Side-chain replacements in a nanobody against a MazG-like protein

The target is an archaeal NTP pyrophosphohydrolase MazG-like domain-containing protein.

Target sequence: MKIKEAQDKIKEFDKARGWENCWDLKDLSLNITEEVGEFWSLIKWIDDEKQKKVIKENKDQVSDFIGDTLFLILKIANRTKVDAEKSLEETLKEYESRMPAEKIKEVKHANKFAGGIDNK

Starting nanobody, numbered sequentially rather than by an antibody scheme: QWQLVESGGGLVQAGGSLRLSCTASGFTISSYVVGWYRQTAGNEREWVAFIFSNGHTIYADSVKGRFTISRDNAKNTVYLQMNSLKPEDTAVYYCATFRPPFRSKLSWGQGTPVTVSS

The two are predicted to dock like this:
Amino acid sequence: MKIKEAQDKIKEFDKARGWENCWDLKDLSLNITEEVGEFWSLIKWIDDEKQKKVIKENKDQVSDFIGDTLFLILKIANRTKVDAEKSLEETLKEYESRMPAEKIKEVKHANKFAGGIDNK
Amino acid sequence: QWQLVESGGGLVQAGGSLRLSCTASGFTISSYVVGWYRQTAGNEREWVAFIFSNGHTIYADSVKGRFTISRDNAKNTVYLQMNSLKPEDTAVYYCATFRPPFRSKLSWGQGTPVTVSS
């Protein structure tokens, strides 16, 4: 499913129920904050090995978080009449311009020698 | 810790009126959708009316024009004013609340019975 298709399906979900104007942007923003808080409580133990284990053991909960958060983001996009797929495309173009892959690759070893990252 | 308590049900003659109350404790009722549902013996619960956090209201066709949902934020309470009652309105009435996303959702009260006699 493309993002535009998902956005349209969520519009039809609300329309079928008469819910097009039933949550204000501040309500939807609070709901997203609550979803992020729930996800953060799952991962707040910082150890890399613990995070890998937690993600592996809770894949359904991670999947639910992603789906629920996308649903809320696309409801906001519908509410504000923003094309979410186009918005993401423009964002990626801007980030690529600011952070070109070739320049980023040239500094990849600095963090390893700084000792701040221990992967294995 | 979240609780919804329904009250105001009872026995009433056809054509009469009742006002149901739904009082929340442990959370702010105006931050959520609050709805009334009803259930007759042997049937699934059916929605009756919703009031949304922004004050928008919707009604099932069977009660439109006869029932009014409202909210008093100071009392943390939602009301269902039921006028021109019919025997078909006889049911146990439940208050419920939800928000998007709908996965972690409906909190129910214990119900308040309404009987409309002919």

All structures and binding effects described here are computed predictions, and none has been measured.

Does changing the binder's Phe52 to Met and Ser53 to Tyr strengthen its hold? In the CDR2 loop, Phe52 rests against target Trp19, Cys22 and Trp23, while Ser53 hydrogen-bonds to target Asp27.

Result: No, predicted binding gets weaker, so the starting design remains the reference, the best design so far. No reliable bound structure emerges, but methionine may fit the two tryptophans less well than a flat ring does.

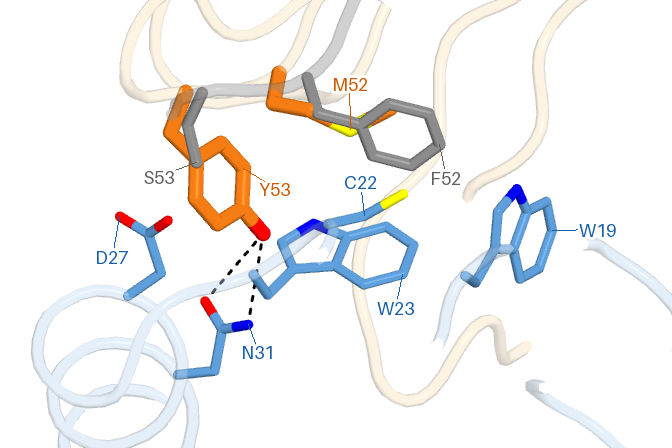
Phe52 to Met and Ser53 to Tyr near target Trp19, Trp23 and Asp27, with old side chains gray, new ones orange and target residues blue. In every panel, a dashed line is a polar contact in that particular model; the discussion ignores those that don't recur across predictions.

Is a variant with Ser53 to Glu and Arg103 to Asn a stronger or weaker binder? Ser53 bonds to target Asp27, and Arg103, in CDR3, forms salt bridges with target Asp64 and Asp68.

Result: A weaker one, as modelled. Its placement is uncertain, though adding a negative charge and removing a positive one probably suits these aspartates poorly.

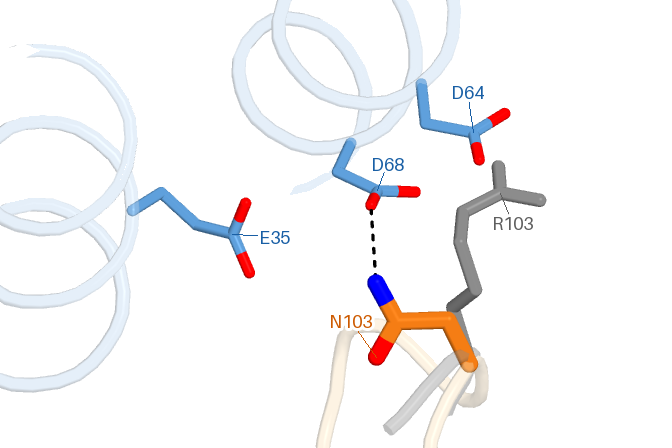
Arg103 to Asn beside target Asp64 and Asp68.

How would you characterise binding after Tyr32 to Gln, His56 to Tyr and Phe102 to Ile? Tyr32 in CDR1 grazes target Glu34, His56 in CDR2 meets target Cys22, and Phe102 in CDR3 sits among target Phe13, Trp19, Trp23 and Phe71.

Result: Impaired binding is predicted, with no dependable geometry. Isoleucine may fill that aromatic cluster less fully, although the other replacements could also contribute.

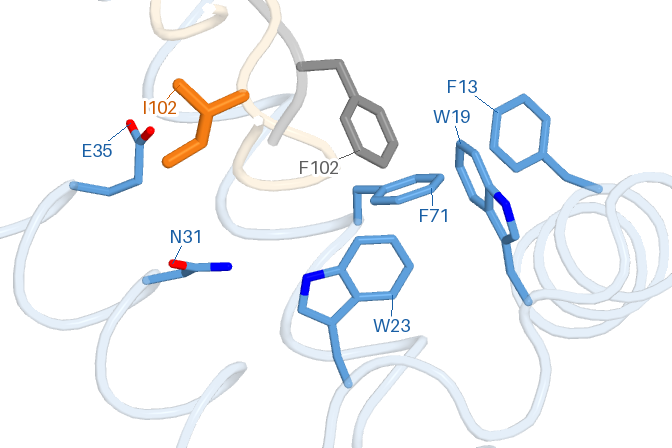
Phe102 to Ile among target Phe13, Trp19, Trp23 and Phe71.

Suppose CDR3 takes Arg99 to Thr, Phe102 to Met and Arg103 to Tyr: what happens? Arg99 pairs with target Glu34, Glu35 and Glu38, Phe102 occupies the aromatic cluster, and Arg103 pairs with target Asp64 and Asp68.

Result: Binding is expected to weaken. The new contacts are unresolved, but removing two positive charges from this acidic surface is a plausible cost.

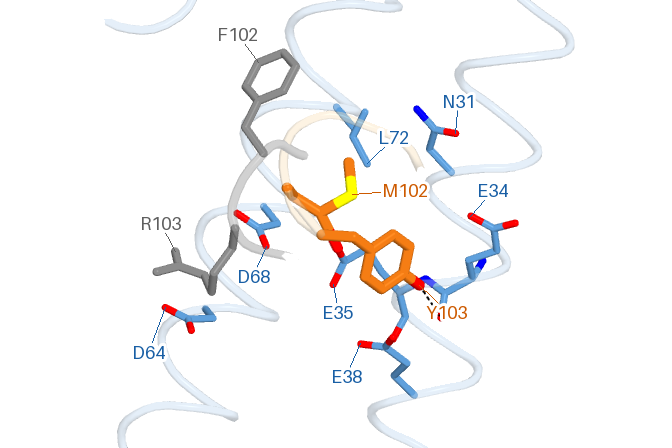
Phe102 to Met and Arg103 to Tyr near target Glu35, Asp64 and Asp68.

Do Val34 to Met, Pro100 to Thr and Phe102 to Ala tighten the hold? Val34 in CDR1 has no steady target contact. Pro100, near the cluster-filling Phe102, touches target Trp23, Leu72 and Lys75, and its backbone hydrogen-bonds to target Asn31.

Result: No, computed binding weakens. The variant cannot be placed reliably; alanine would presumably leave most of the ring's space empty.

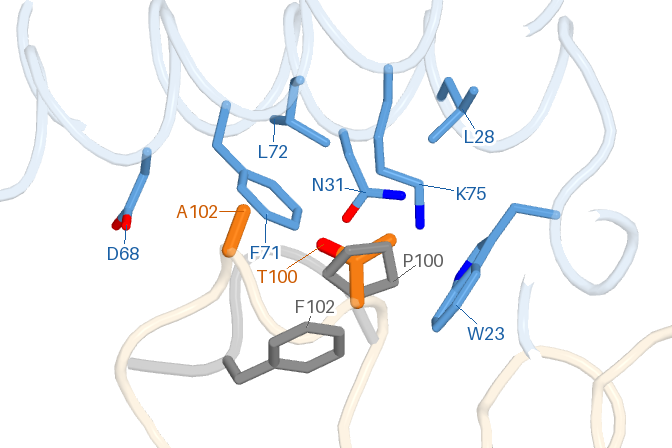
Pro100 to Thr and Phe102 to Ala near target Trp23, Phe71 and Leu72.

Which describes Pro100 to Ser with Phe102 to Lys, a stronger binder or a weaker one? Both original residues lie against target Trp23 and its hydrophobic neighbours.

Result: A weaker one, by prediction. No trustworthy arrangement emerges, but burying a charge among aromatic rings is likely to be costly.

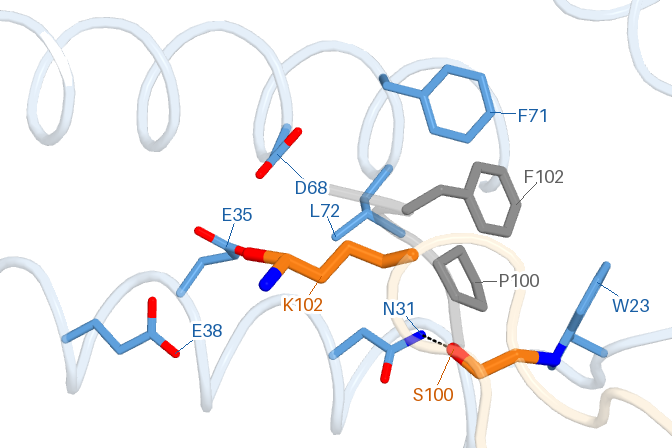
Pro100 to Ser and Phe102 to Lys near target Trp23, Asn31 and Phe71.

What is the binding outcome of Ile58 to Gln, Pro100 to Gln and Ser104 to His? Ile58 in CDR2 only brushes target Arg17, Gly18 and Trp19. In CDR3, Pro100 contacts target Trp23, Asn31, Leu72 and Lys75, while Ser104 has no regular partner.

Result: Greatly improved predicted binding, and this variant becomes the reference. Gln58 hydrogen-bonds to target Trp19 and the Arg17 backbone. Gln100 stays against target Trp23 and Leu72 and bonds to Lys75, while His104 bonds to target Glu35. Together these polar links apparently outweigh lost packing of binder Phe98 on target Trp19 and binder Pro101 on target Leu72.

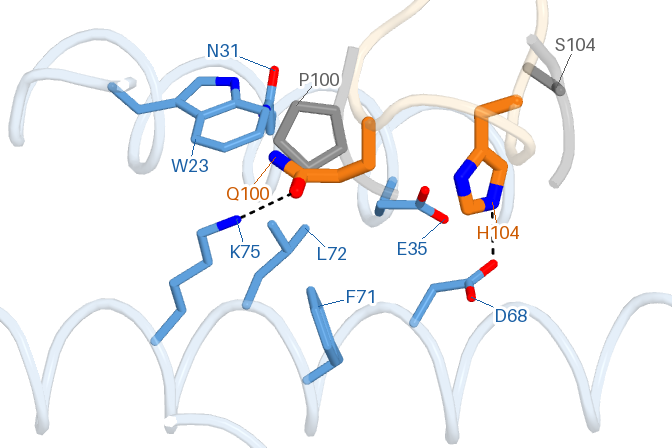
Pro100 to Gln and Ser104 to His near target Trp23, Glu35 and Lys75.

What happens if we introduce Ser53 to Lys, Asn54 to Trp and Phe102 to Ile? Ser53 bonds to target Asp27, and Asn54 bonds to the target's Asn21 backbone and touches Asp24. In this reference, Phe102 leans on target Trp19.

Result: Binding is expected to weaken sharply. With no clear bound structure, we can only suspect crowding in CDR2 or the missing ring in CDR3.

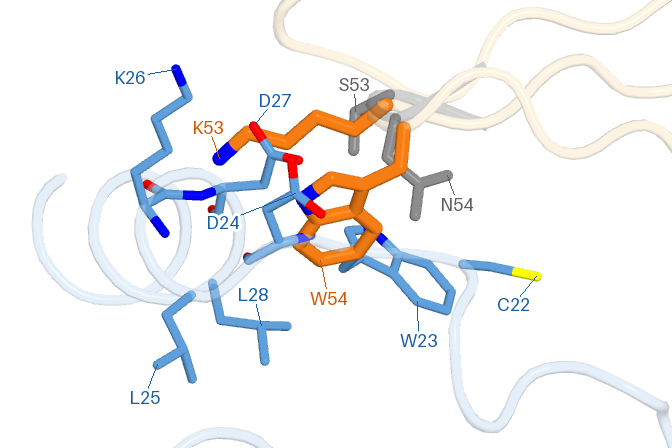
Asn54 to Trp and Ser53 to Lys, laid onto the earlier design's pose, near target Asp24 and Asp27.

Do His56 to Lys and Gln100 to Ala strengthen the grip? His56 touches target Asn21 and Cys22 and bonds to the Asn21 backbone; Gln100 reaches target Trp23, Leu72 and Lys75.

Result: No, modelled binding gets weaker. Lys56 keeps only target Cys22. Ala100 touches target Trp23 and makes a backbone bond to Asn31, and binder Pro101 regains target Leu72. These gains seem not to repay the lost bonds to target Asn21 and Lys75.

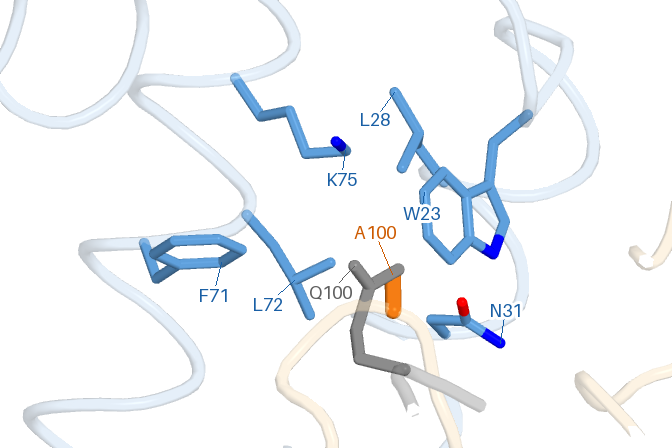
Gln100 to Ala beside target Trp23, Asn31, Leu72 and Lys75.

Is the binder stronger or weaker with Ile29 to Val and Ser31 to Thr? Neither CDR1 residue touches the target consistently.

Result: Stronger, by prediction, and both replacements join the reference. Val29 still has no steady partner, Thr31 just grazes target Leu30, and binder His56 loses its packing against target Cys22. These contacts do not explain the gain.

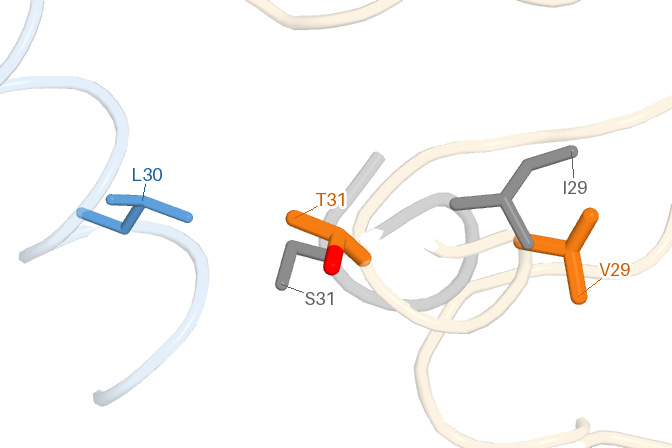
Ser31 to Thr and Ile29 to Val, with target Leu30.

How would you describe binding after Val34 to Met, Ser53 to Gly and, in CDR3, Leu106 to Ile? Only Ser53 has a steady contact, its hydrogen bond to target Asp27.

Result: Improved binding is predicted, and all three are carried forward. None of the new residues holds the target directly. However, binder Phe98 now meets target Trp19 and Trp23, and binder Pro101 meets target Leu72, while binder Arg99 loses its bridge to target Glu35 and its packing on Glu34. The benefit may come from how the loops settle.

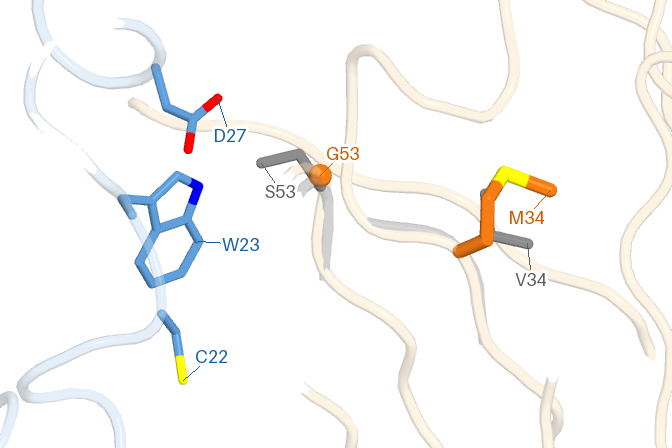
Ser53 to Gly and Val34 to Met, with target Cys22, Trp23 and Asp27.

Suppose we change Tyr32 to Lys, Phe52 to Tyr and Pro101 to Asp: what follows? Tyr32 now hydrogen-bonds to target Glu34, Phe52 covers target Trp19, Cys22 and Trp23, and Pro101 in CDR3 lies against target Glu35, Asp68 and Leu72.

Result: Binding is expected to fall steeply. The bound arrangement is uncertain, but an aspartate beside two target carboxylates would probably be repelled.

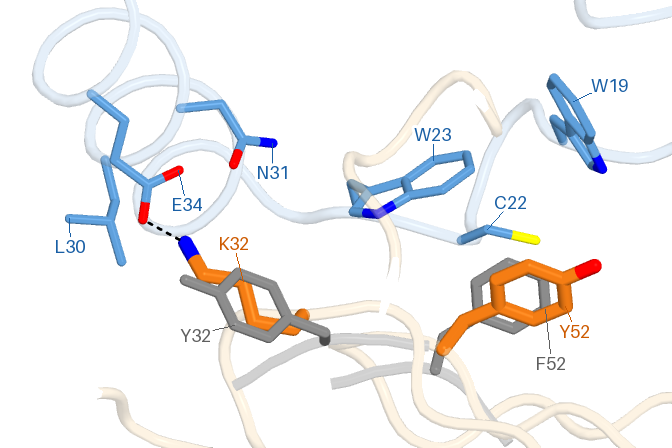
Phe52 to Tyr and Tyr32 to Lys near target Trp19, Trp23 and Glu34.

Do Phe52 to Trp, Pro101 to Lys and Arg103 to Leu improve the hold? Phe52 meets the target's two tryptophans, Pro101 its Glu35, Asp68 and Leu72, and Arg103 its Asp64 and Asp68.

Result: No, predicted binding is far weaker, with no reliable placement. Leucine cannot form salt bridges, and losing the rigid proline may unsettle the loop despite lysine's complementary charge.

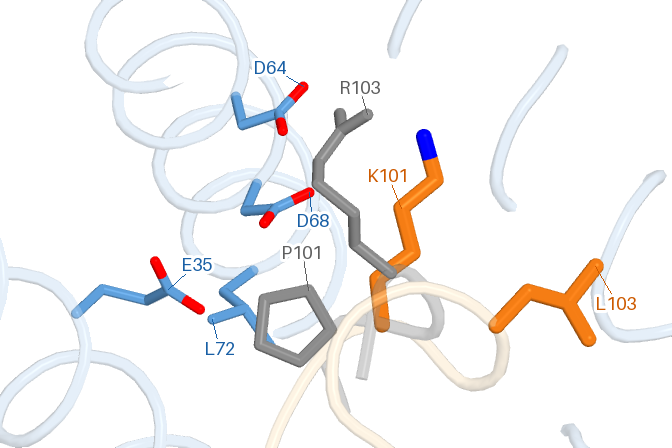
Pro101 to Lys and Arg103 to Leu near target Glu35, Asp64 and Asp68.

Do Thr31 to Leu, Gln100 to Ala and Arg103 to Leu make a stronger binder or a weaker one? Thr31 skims target Leu30, Gln100 now hydrogen-bonds to both target Asn31 and Lys75, and Arg103 bridges target Asp64 and Asp68.

Result: A much weaker one, as computed. Leu31 settles against target Leu30, but Ala100 keeps only target Trp23, Leu103 finds no steady partner, and binder Phe98 leaves the tryptophans. New links from binder Arg99 to target Glu35 and binder His104 to target Asp68 apparently cannot compensate.

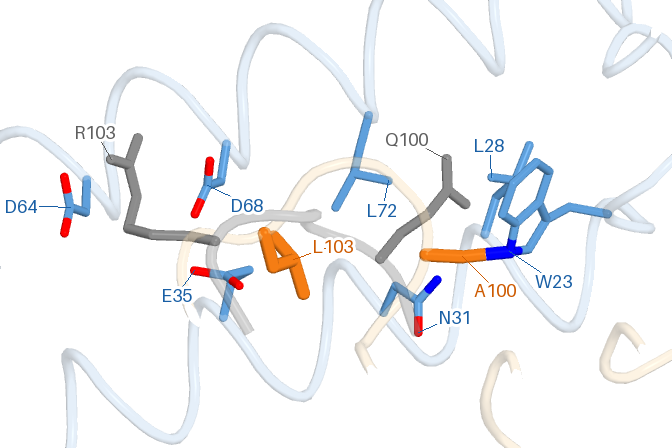
Gln100 to Ala and Arg103 to Leu near target Trp23, Asn31, Asp64 and Asp68.

What outcome do you expect from Asn54 to Leu, Phe98 to Leu and Pro101 to His? Asn54 bonds to target Asp24 and the Asn21 backbone. In CDR3, Phe98 touches target Trp19 and Trp23, and Pro101 touches target Glu35, Asp68 and Leu72.

Result: Severely impaired binding is predicted. The new contacts are unknown, but leucine offers neither asparagine's hydrogen-bonding amide nor phenylalanine's ring, and either loss may matter.

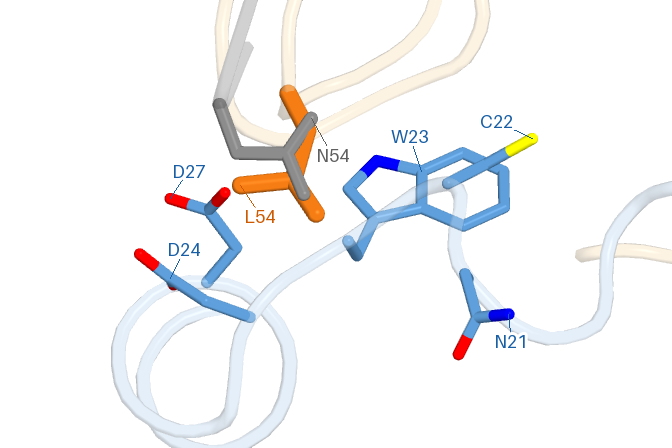
Asn54 to Leu beside target Asn21 and Asp24.

What happens to binding with Gln58 to Pro, Gln100 to Leu and Phe102 to Tyr? Gln58 bonds to target Arg17 and Trp19, Gln100 bonds to target Asn31 and Lys75, and Phe102 fills the aromatic cluster.

Result: It is expected to weaken greatly. Leu100 and Tyr102 keep their predecessors' packing partners, but both glutamines' hydrogen bonds vanish as Pro58 disengages and leucine replaces an amide. Binder Phe98 and Pro101 also lose packing. This suggests that filling the space without the polar links is not enough.

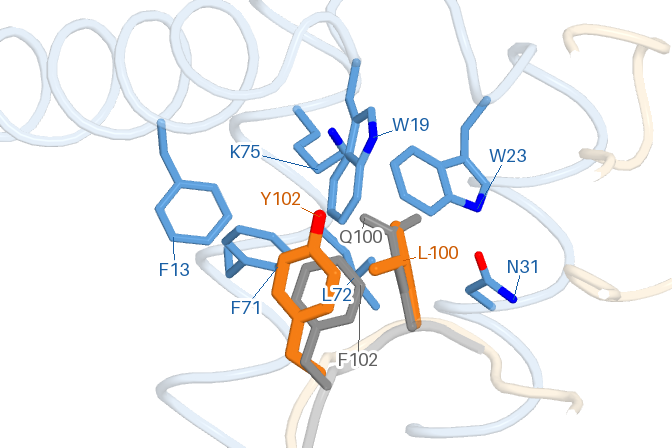
Gln100 to Leu and Phe102 to Tyr near target Trp23, Asn31, Phe71 and Lys75.

Do Val33 to Trp, Arg99 to Gly and Phe102 to Leu strengthen binding? Val33 in CDR1 touches target Trp23, Arg99 bridges target Glu34 and Glu38, and Phe102 contacts all four residues of the target's aromatic cluster.

Result: No, modelled binding drops sharply, and no dependable complex emerges. Crowding at position 33, lost salt bridges and a missing ring are all possible causes.

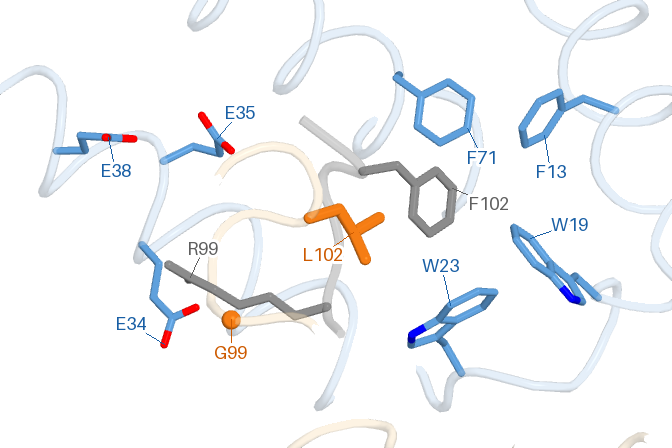
Phe102 to Leu and Arg99 to Gly near target Trp19, Glu34, Glu38 and Phe71.

Is a variant with Gln58 to Leu, Gln100 back to Pro and Arg103 to Phe stronger or weaker than the reference? The glutamines bond to target Arg17, Trp19, Asn31 and Lys75, and the arginine pairs with target Asp64 and Asp68.

Result: Far weaker, by prediction. Its position on the target is unresolved, but three nonpolar side chains would likely leave those polar partners unmatched.

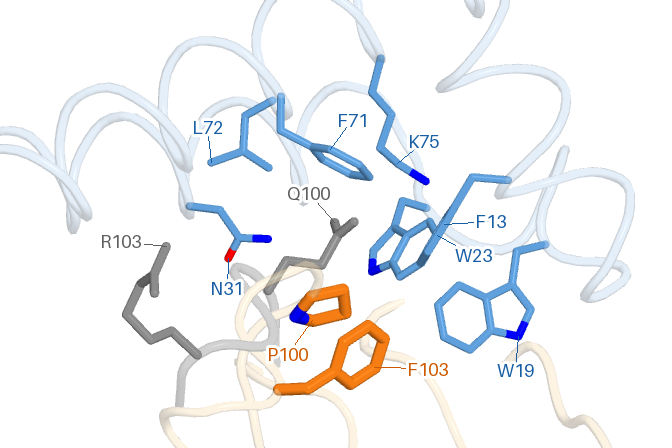
Gln100 to Pro and Arg103 to Phe, with target Trp23, Asn31 and Lys75.

How would you characterise binding after Phe102 to Gly and His104 to Arg? Phe102 sits in the target's aromatic cluster, and His104 hydrogen-bonds to target Glu35.

Result: Greatly impaired binding is predicted, and the binder shifts. Arg104 forms salt bridges with target Asp64 and Asp68, but Gly102 makes no lasting contact, binder Asn54 loses target Asp24, and binder Phe98 loses target Trp19. Extra charge pairing seems unable to replace aromatic packing.

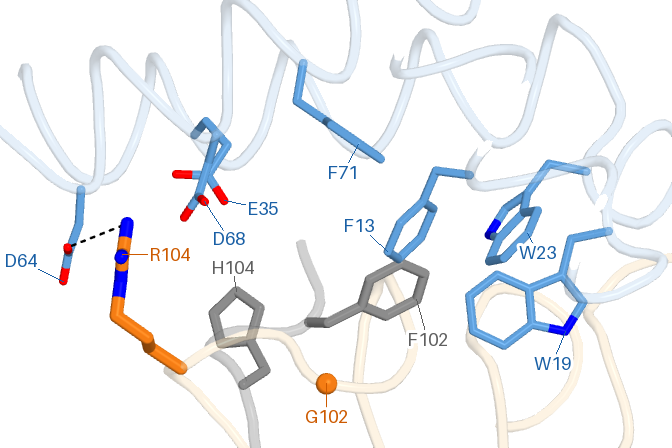
Phe102 to Gly and His104 to Arg near target Trp19, Trp23, Asp64 and Asp68.

The best design overall, predicted to bind far better than the start, carries Ile29 to Val, Ser31 to Thr, Val34 to Met, Ser53 to Gly, Ile58 to Gln, Pro100 to Gln, Ser104 to His and Leu106 to Ile.

Final sequence: QWQLVESGGGLVQAGGSLRLSCTASGFTVSTYVMGWYRQTAGNEREWVAFIFGNGHTQYADSVKGRFTISRDNAKNTVYLQMNSLKPEDTAVYYCATFRQPFRHKISWGQGTPVTVSS

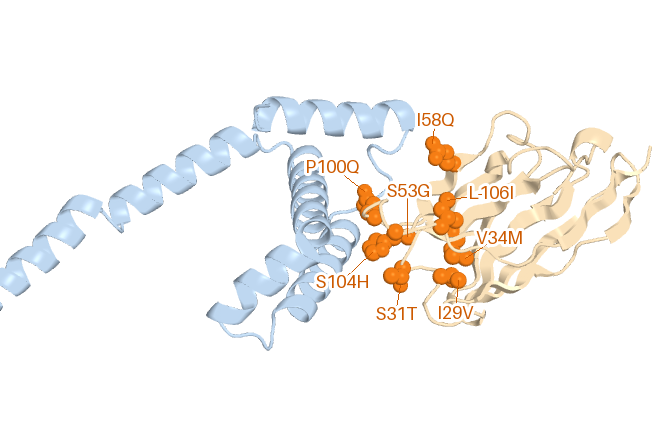
The whole final complex, target pale blue and binder pale orange, with side chains that differ from the start as orange spheres.

What, then, does this target want? Replacements always come in groups here, so lessons about single positions are inferences. The predictions favor phenylalanines at binder positions 52, 98 and 102, with a compact Val33, around the target's Trp19 and Trp23 patch. They favor arginine at 99 for target Glu34 and Glu38, arginine at 103 for target Asp64 and Asp68, and a rigid Pro101 between them.

Around that core they favor hydrogen-bonding side chains on the binder: Tyr32, Asn54, Gln58, Gln100 and His104. They weigh against large residues at binder position 53, acidic residues facing the target's carboxylates, nonpolar substitutes for the bonding amides and arginines, and giving up the ring of Phe102.